# Side-chain chemistry at a minibinder interface with a carrier domain

A surface that mixes exposed leucines with charged side chains poses a double problem: a binder must shield the hydrocarbon from water without stranding the neighbouring charges. The site studied here, on a carrier domain-containing protein from the Rhizobium/Agrobacterium group, presented such a mixture across its helices and loops. All structures were computed, and every binding outcome was inferred from them rather than measured.

Target sequence: MEIGLIKDALTQGINDNFGILIADDNAGIPFRQISELNFDSLRALEFVEMVEILFDFRIDLYSDDVQTNFRDLNTLALLCKRKLDDAAVFTRA

Starting minibinder, 89 residues: SRREKVRQMLERAQRFAADLQVMIDRLRGSNPAAAAEIAKLKAFIDAFIEILEGTLASDEPIEPAFLARLERFFNIQERKYRRYYRRYH

Modelled complex:
């Protein structure tokens, strides 16, 4: 899946779950700095669950370095792309 | 009180985490896929425990809306816990 489609899916998921639309020119703004998002530690866990549902993969809180990779829309999209690319390798078995 | 509700939630979360660890240890050899599923839930509950502990350690009043978010999140995890407990205990 291309990174632009991943960002579109994340944007839609954030809007569906939390009622917040992150414009593309704000994709580099840390979630913690978007006051309407109220991005605390609990919201971070809610984001992990949202992402797992959106893309049908698992996130490991430690090995996927959630604290670092859930910084902003761009960093999160890159993590999702890595996870989707890894999943594509394993589905050939 | 809202703080007492958070303390009660913390005690239950700690019991769930302990029960999940027993299940993980028992299943690791015989059903490693199930152990991995349960370990994911335990990791979520452990992270939630840290949030509850941080909430209780703070002097700030607990807002009713925040308590409602904590309760909603805990209820979701408790349903997952009960499903795993029925299947694998």
């Amino acid at each position: 899946m291309e990174i632009g489609l991943i960002k579109d899916a994340l944007t839609q998921g954030i809007n569906d779950n939390f009622g917040i639309l992150i414009a593309d020119d704000n994709a580099g703004i840390p979630f913690r700095q978007i006051s309407e998002l109220n991005f605390d530690s609990l919201r971070a866990l809610e984001f992990v669950e949202m992402v797992e549902i959106l893309f049908d993969f698992r996130i490991d809180l430690y090995s996927d370095d959630v604290q670092t990779n859930f910084r902003d829309l761009n960093t999160l999209a890159l993590l999702c792309k890595r996870k989707l690319d890894d999943a594509a390798v394993f589905t050939r078995a | 009180s809202r703080r007492e509700k958070v303390r009660q939630m913390l005690e239950r979360a700690q019991r769930f985490a302990a029960d999940l660890q027993v299940m993980i240890d028992r299943l690791r050899g015989s059903n490693p896929a199930a152990a991995a599923e349960i370990a994911k839930l335990k990791a979520f509950i452990d992270a939630f425990i840290e949030i509850l502990e941080g909430t209780l350690a703070s002097d700030e009043p607990i807002e009713p809306a925040f308590l409602a978010r904590l309760e909603r999140f805990f209820n979701i995890q408790e349903r997952k816990y009960r499903r795993y407990y029925r299947r694998y205990h």

Each candidate was made from, and compared with, the best design so far, here called the working design. Mutations were carried forward only when they improved predicted binding.

## Around target L42, L45 and E46

Once L70F was in the sequence, predicted affinity was lower. Binder L70, on helix 3, had only grazed target L42, whereas the phenylalanine packed against it, and binder Y84 gained a hydrogen bond to target R58. These added contacts did not explain the decline, although the ring may have been difficult to accommodate.

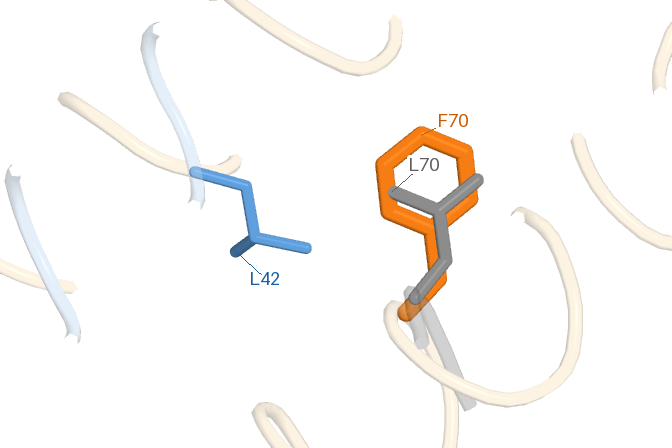
L70F is shown beside target L42, with the old side chain in gray, the new one in orange and the target in blue. Only one of the repeated predictions is pictured each time, with dashes for its possible hydrogen bonds; the text goes by what most predictions agree on, which may be fewer bonds.

The R72N candidate was predicted to bind about as well as the working design. Binder R72, on helix 3, had formed a salt bridge with target E46, and the shorter, neutral asparagine found no lasting partner. The bridge therefore appeared dispensable, perhaps because binder R69 also paired with that glutamate.

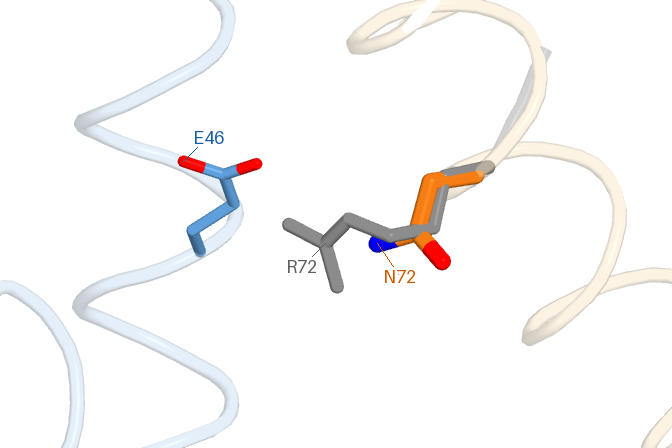
R72N is shown with target E46.

Modelled engagement with the target faded sharply in the A43Y+R69N candidate. On helix 2, binder A43 had only brushed target L61; tyrosine packed against D60 and L61 and hydrogen-bonded to the L61 backbone. On helix 3, binder R69 had formed salt bridges with target D40 and E46 and lain against L42, despite the like charge of target R43 nearby. Asparagine kept only a faint contact with L42. Binder F44 also lost target L61, and binder Q77 its hydrogen bond to target E49. Removing the arginine was a plausible cause, but this candidate could not separate the mutations.

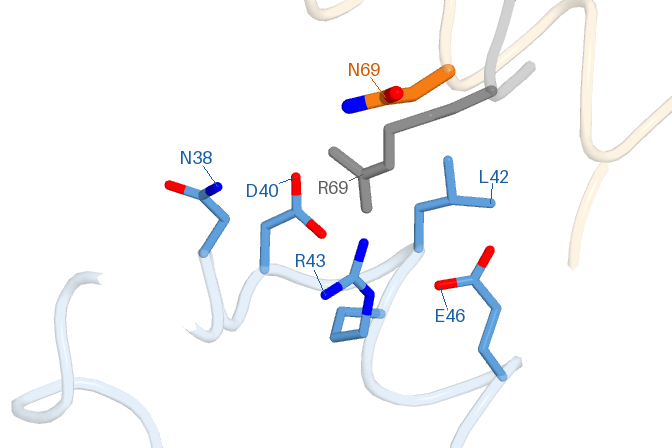
R69N is shown among target N38, D40, L42, R43 and E46.

Given R69W, the candidate was expected to fall far short of the working design in binding. It could not be placed reliably on the target, so its contacts were unknown. Tryptophan offered ample hydrophobic surface but no positive charge for target D40 and E46, suggesting that bulk could not substitute for the arginine's salt bridges.

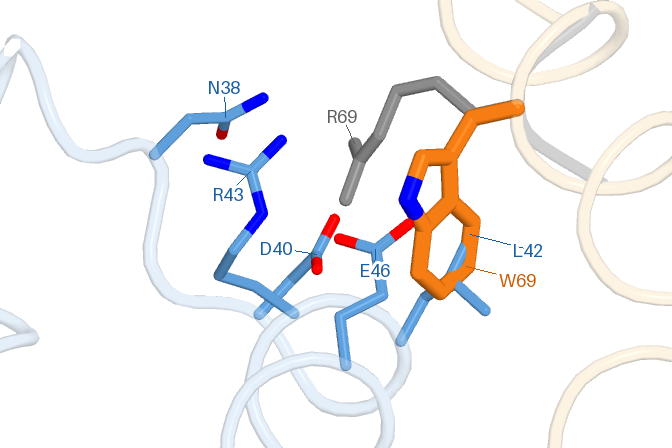
R69W is laid onto the earlier design's pose, with target N38, D40, L42, R43 and E46.

The binder carrying R72Y roughly matched the working design in computed binding. The salt bridge to target E46 disappeared, and tyrosine made no persistent contact in its place. Since a small amide and a large ring had now behaved alike, binder position 72 seemed to contribute little.

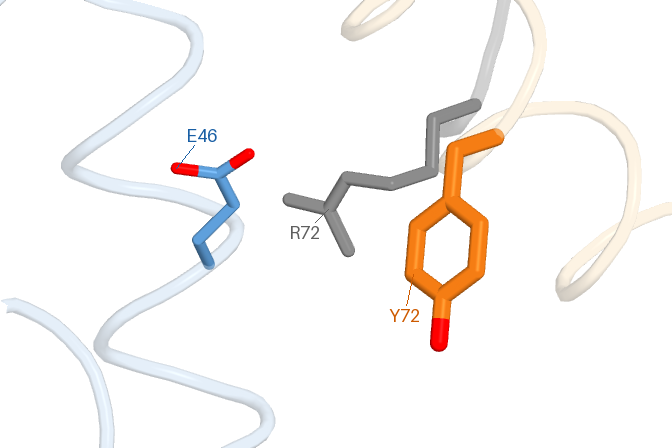
R72Y is shown beside target E46.

With A47L, the binder was predicted to hold the target less firmly. Binder A47, on helix 2, had rested against target L45, and leucine kept that contact while also reaching target L61. The wider contact did not account for the loss; possibly the space suited a methyl group and a larger side chain strained the fit.

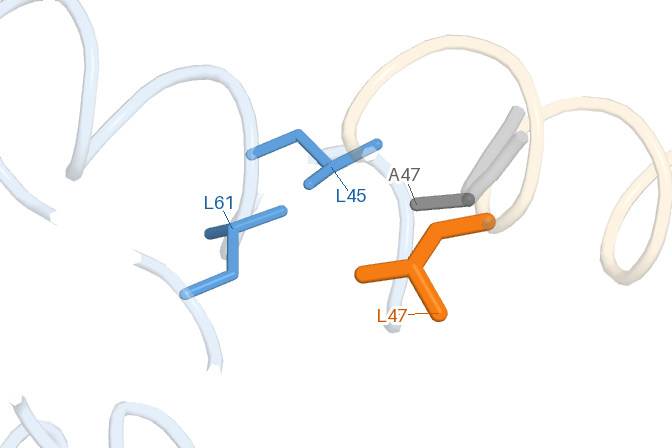
A47L is shown with target L45 and L61.

Once F48Y+R69I was introduced, predicted affinity was far lower. Binder F48, on helix 2, had shared target L42 with binder R69, but no dependable arrangement of the new complex emerged. Isoleucine could not pair with target D40 or E46, and tyrosine brought a hydroxyl to a hydrophobic contact. Either change, or both, could have been responsible.

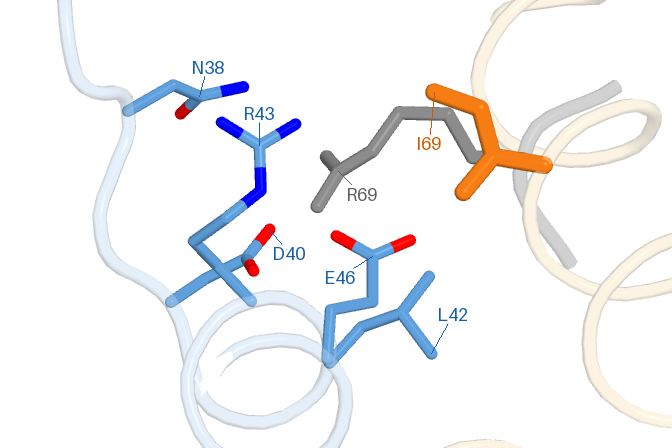
R69I is laid onto the earlier design's pose, among target N38, D40, L42, R43 and E46.

The L70W candidate was predicted to bind much less tightly than the working design. Tryptophan pressed against target L42, which leucine had scarcely reached. Elsewhere, binder K80 gained a salt bridge with target E52, while binder F44 lost its packing on target E49. Together with L70F, this suggested that large rings at position 70 disturbed the seating of the helices.

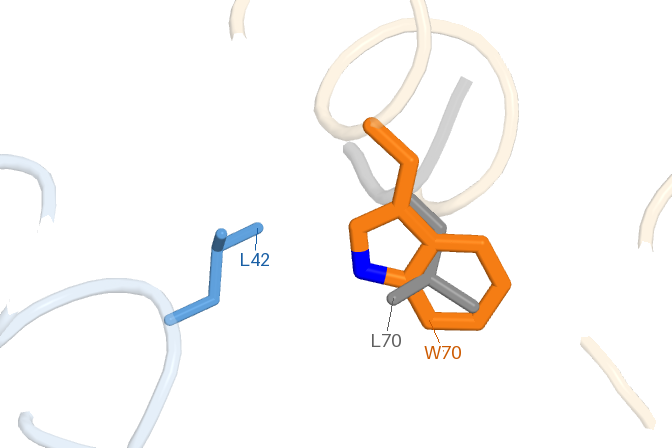
L70W is shown beside target L42.

The F48N candidate's engagement with the target weakened in the prediction. The ring's packing on target L42 gave way to a glancing contact between asparagine and target L45. Binder K40, F66 and I76 gained packing on target D60, L42 and E49, respectively, but binder E37 lost its salt bridge to target R58, and binder F44 and Q77 lost their contacts with E49. The rearrangement apparently did not compensate for the missing hydrophobic ring.

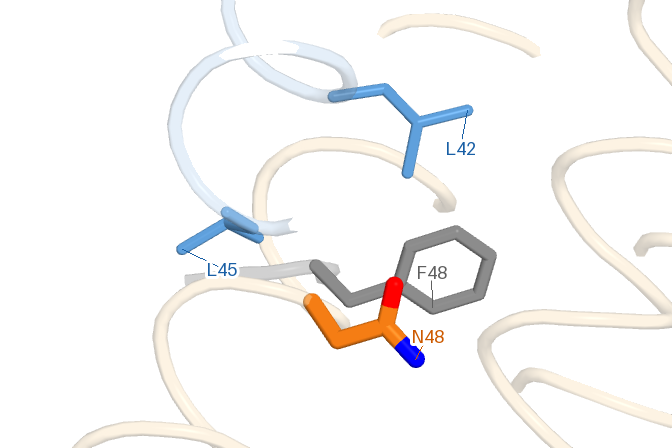
F48N is shown with target L42 and L45.

## Binder helix 1 and the acidic residues facing helix 3

Given Q8V, the candidate was expected to bind about as well as the working design. Neither glutamine nor valine at this helix 1 position made sustained contact with the target. The hydrogen bond from binder Q77 to target E49 was lost without evident cost, suggesting that it was not essential.

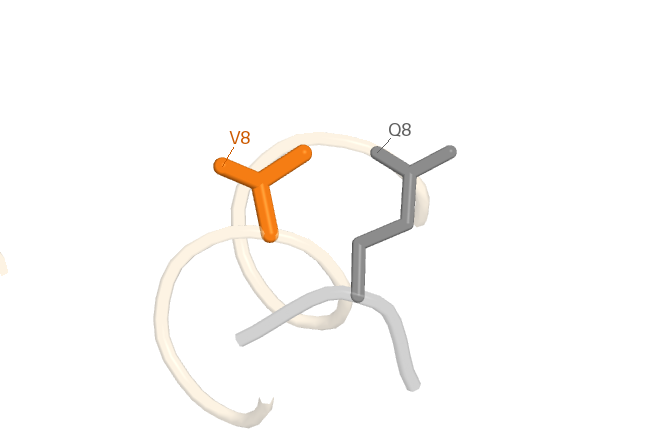
Q8V is shown with no target residue close enough to be drawn.

The binder carrying R69Y greatly underperformed the working design in predicted binding, and its placement on the target was uncertain. Tyrosine could in principle donate a hydrogen bond, but it lacked the charge with which arginine had engaged target D40 and E46. That deficit was common to every replacement tried at this position.

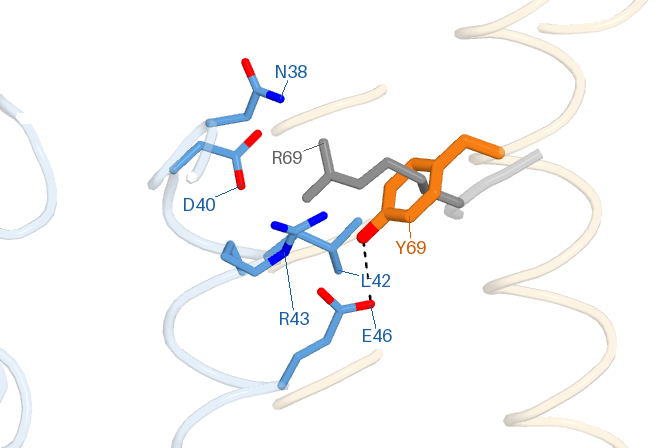
R69Y is shown with target N38, D40, L42, R43 and E46.

With I76R, the binder was predicted to hold the target more firmly. Binder I76, on helix 3, had only skimmed target E49, whereas arginine formed a salt bridge with it; binder K40 also gained packing on target D60. A long cationic side chain probably suited this carboxylate better than a branched hydrocarbon had. The candidate became the working design, and I76R was carried forward.

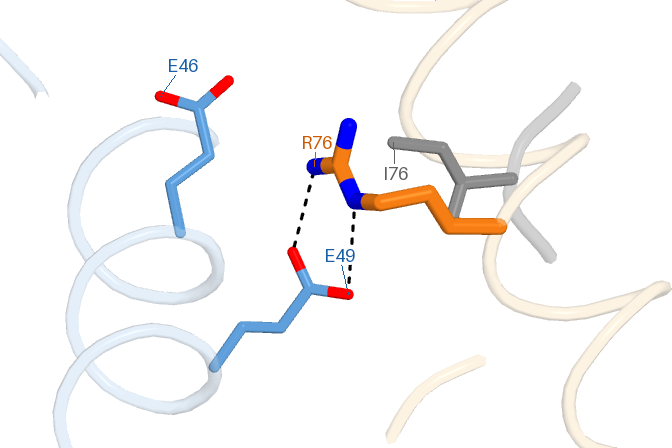
I76R is shown beside target E46 and E49.

## From target L61 across to L42

Once A43E was added, predicted affinity was essentially unchanged. Binder A43 had lightly touched target L61 and Y62. Glutamate packed against L61 and hydrogen-bonded to its backbone, and binder K40 gained packing on target R58, but the new carboxylate lay close to target D60. Repulsion may have cancelled the benefit of the added contacts, and the mutation was not retained.

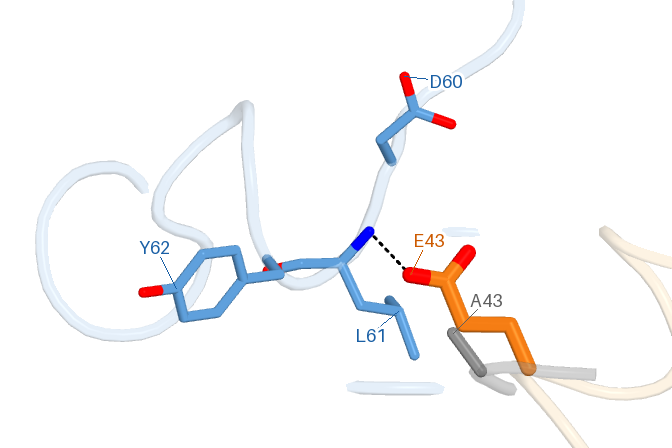
A43E is shown with target D60, L61 and Y62.

The F44Y candidate was predicted to bind less tightly than the working design. Binder F44, on helix 2, had nestled against target L45, V48, E49 and L61. Tyrosine hydrogen-bonded to target E52 but kept only the packing on E49, and binder K40 lost target D60. Satisfying the hydroxyl seemed to draw the ring away from its hydrophobic neighbours, at a cost the hydrogen bond did not repay.

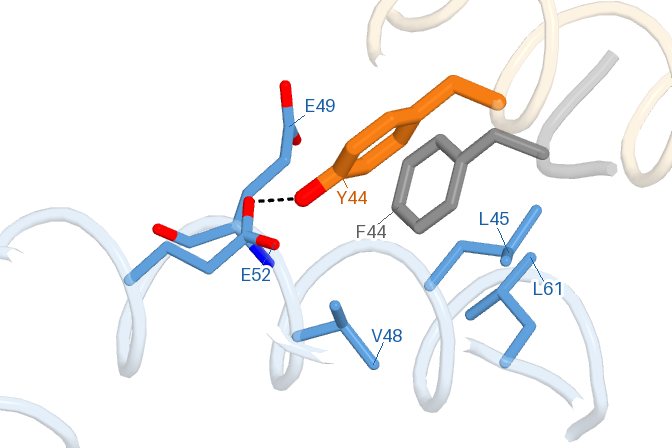
F44Y is shown among target L45, V48, E49, E52 and L61.

The L70I candidate's modelled engagement with the target remained about steady. In the working design, binder L70 now packed against target L42, and isoleucine reduced this to a marginal contact. Set beside the aromatic replacements, the result suggested that modest size mattered more here than close packing.

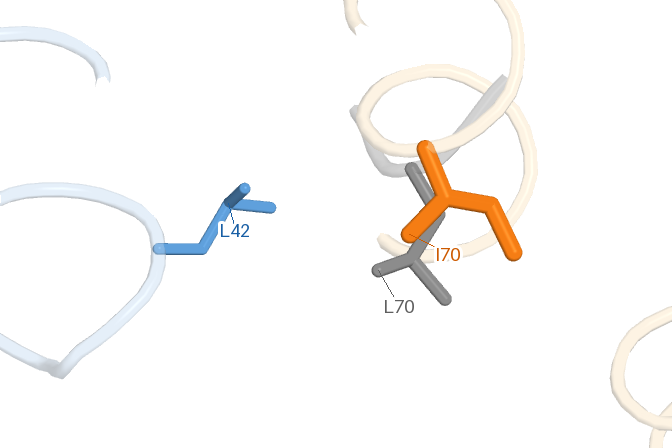
L70I is shown beside target L42.

Given F48R, the candidate was expected to bind far more weakly than the working design. Like asparagine before it, arginine gave up target L42 and only grazed L45. Binder R76 gained packing on target E49 as binder F44 lost it, and binder K80 formed a salt bridge with target E52. Both replacements of F48 pointed to a need for hydrophobic cover, and placing a charge beside the leucines probably added a further penalty.

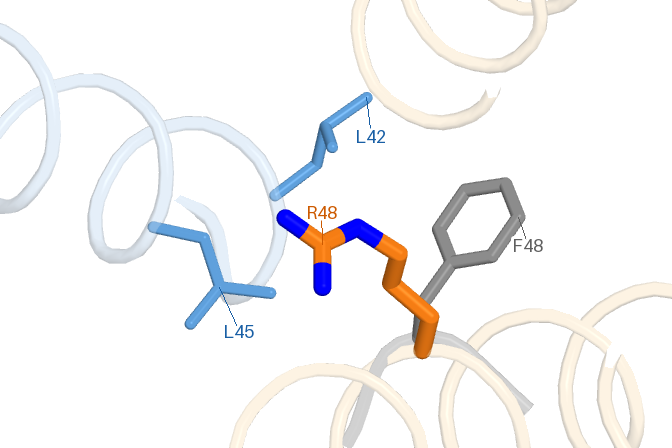
F48R is shown with target L42 and L45.

## Target E49, E52 and the loops bordering the site

The binder carrying Q77E fell far below the working design in computed binding. Binder Q77, on helix 3, had hydrogen-bonded to target E49; glutamate preserved the shape but set a negative charge beside that carboxylate. Binder K40 also lost its packing on target D60. Because the same hydrogen bond had vanished harmlessly with Q8V, repulsion was the likelier explanation.

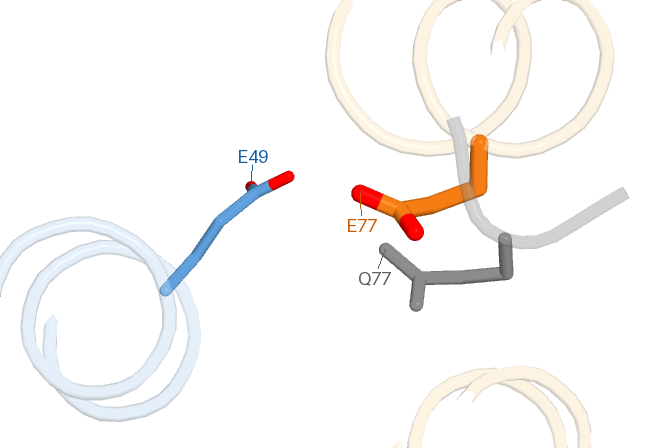
Q77E is shown beside target E49.

With F44R+K80N, the binder was predicted to hold the target more firmly. At binder position 44, arginine surrendered the ring's packing on target L45, V48 and E49 but kept L61. It also formed a salt bridge with target E52 and a hydrogen bond to the backbone of target I59, despite approaching the like charge of target R58. On helix 3, binder K80 had paired with target E49, whereas asparagine made no stable contact. The arginine's polar interactions offered a plausible explanation, but neither mutation was tested alone, so neither could be credited separately. Both entered the working design.

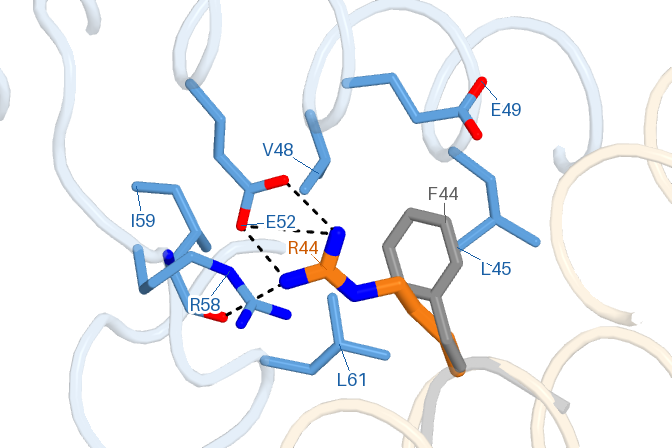
F44R is shown among target L45, V48, E49, E52, R58, I59 and L61.

Once R69Y was placed in this new background, predicted affinity was far lower. Binder R69 had still bridged target D40 and E46 while lying against L42, and the tyrosine candidate again yielded no trustworthy binding geometry. The interactions gained around target E49 and E52 apparently could not stand in for those of R69.

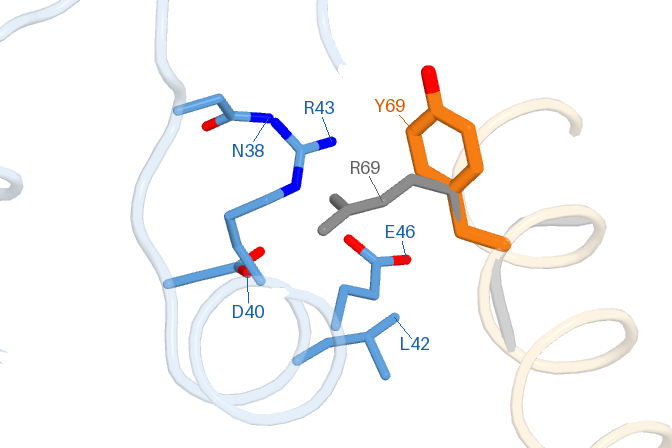
R69Y is laid onto the earlier design's pose, beside target N38, D40, L42, R43 and E46.

## The interface as a whole

The best design overall carried F44R+I76R+K80N. It was predicted to bind far better than the starting design, and its interface was modelled with confidence.

Final sequence: SRREKVRQMLERAQRFAADLQVMIDRLRGSNPAAAAEIAKLKARIDAFIEILEGTLASDEPIEPAFLARLERFFNRQERNYRRYYRRYH

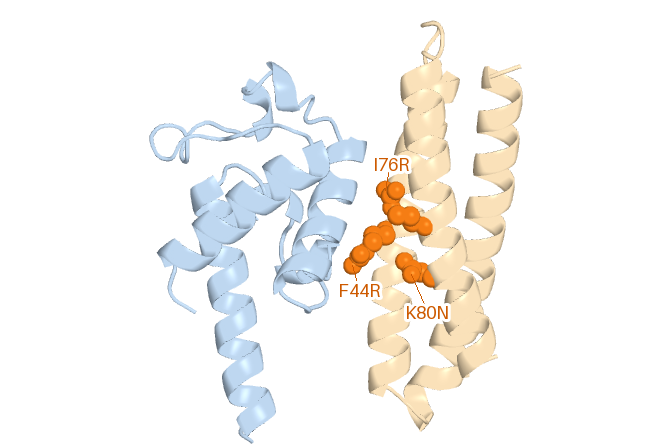
The whole final complex is shown with the target in pale blue, the binder in pale orange and the side chains that differ from the start as orange spheres.

The predictions favored a closely fitted hydrophobic cover over target L42 and L45, supplied by binder A47, F48, I51, L70 and F73, although I51 and F73 were never varied. They preferred phenylalanine to polar or charged residues at position 48, alanine to leucine at 47, and a medium aliphatic side chain to a ring at 70. Extra bulk at 47 or 70 added contact yet lowered predicted affinity.

Around that cover, they favored arginines within reach of the target's carboxylates: binder R69 for target D40 and E46, binder R76 for target E49 and, in combination with K80N, binder R44 for target E52. Placement appeared to matter more than net charge, since binder R72 was replaceable and arginine at 48 was strongly disfavored. Binder positions 8 and 43 tolerated valine and glutamate, respectively, without gain. On these predictions, the changes to avoid were tyrosine at binder position 44, crowding at 47 or 70 and, especially, a charge at 48, an acid at 77 beside target E49, or the loss of R69.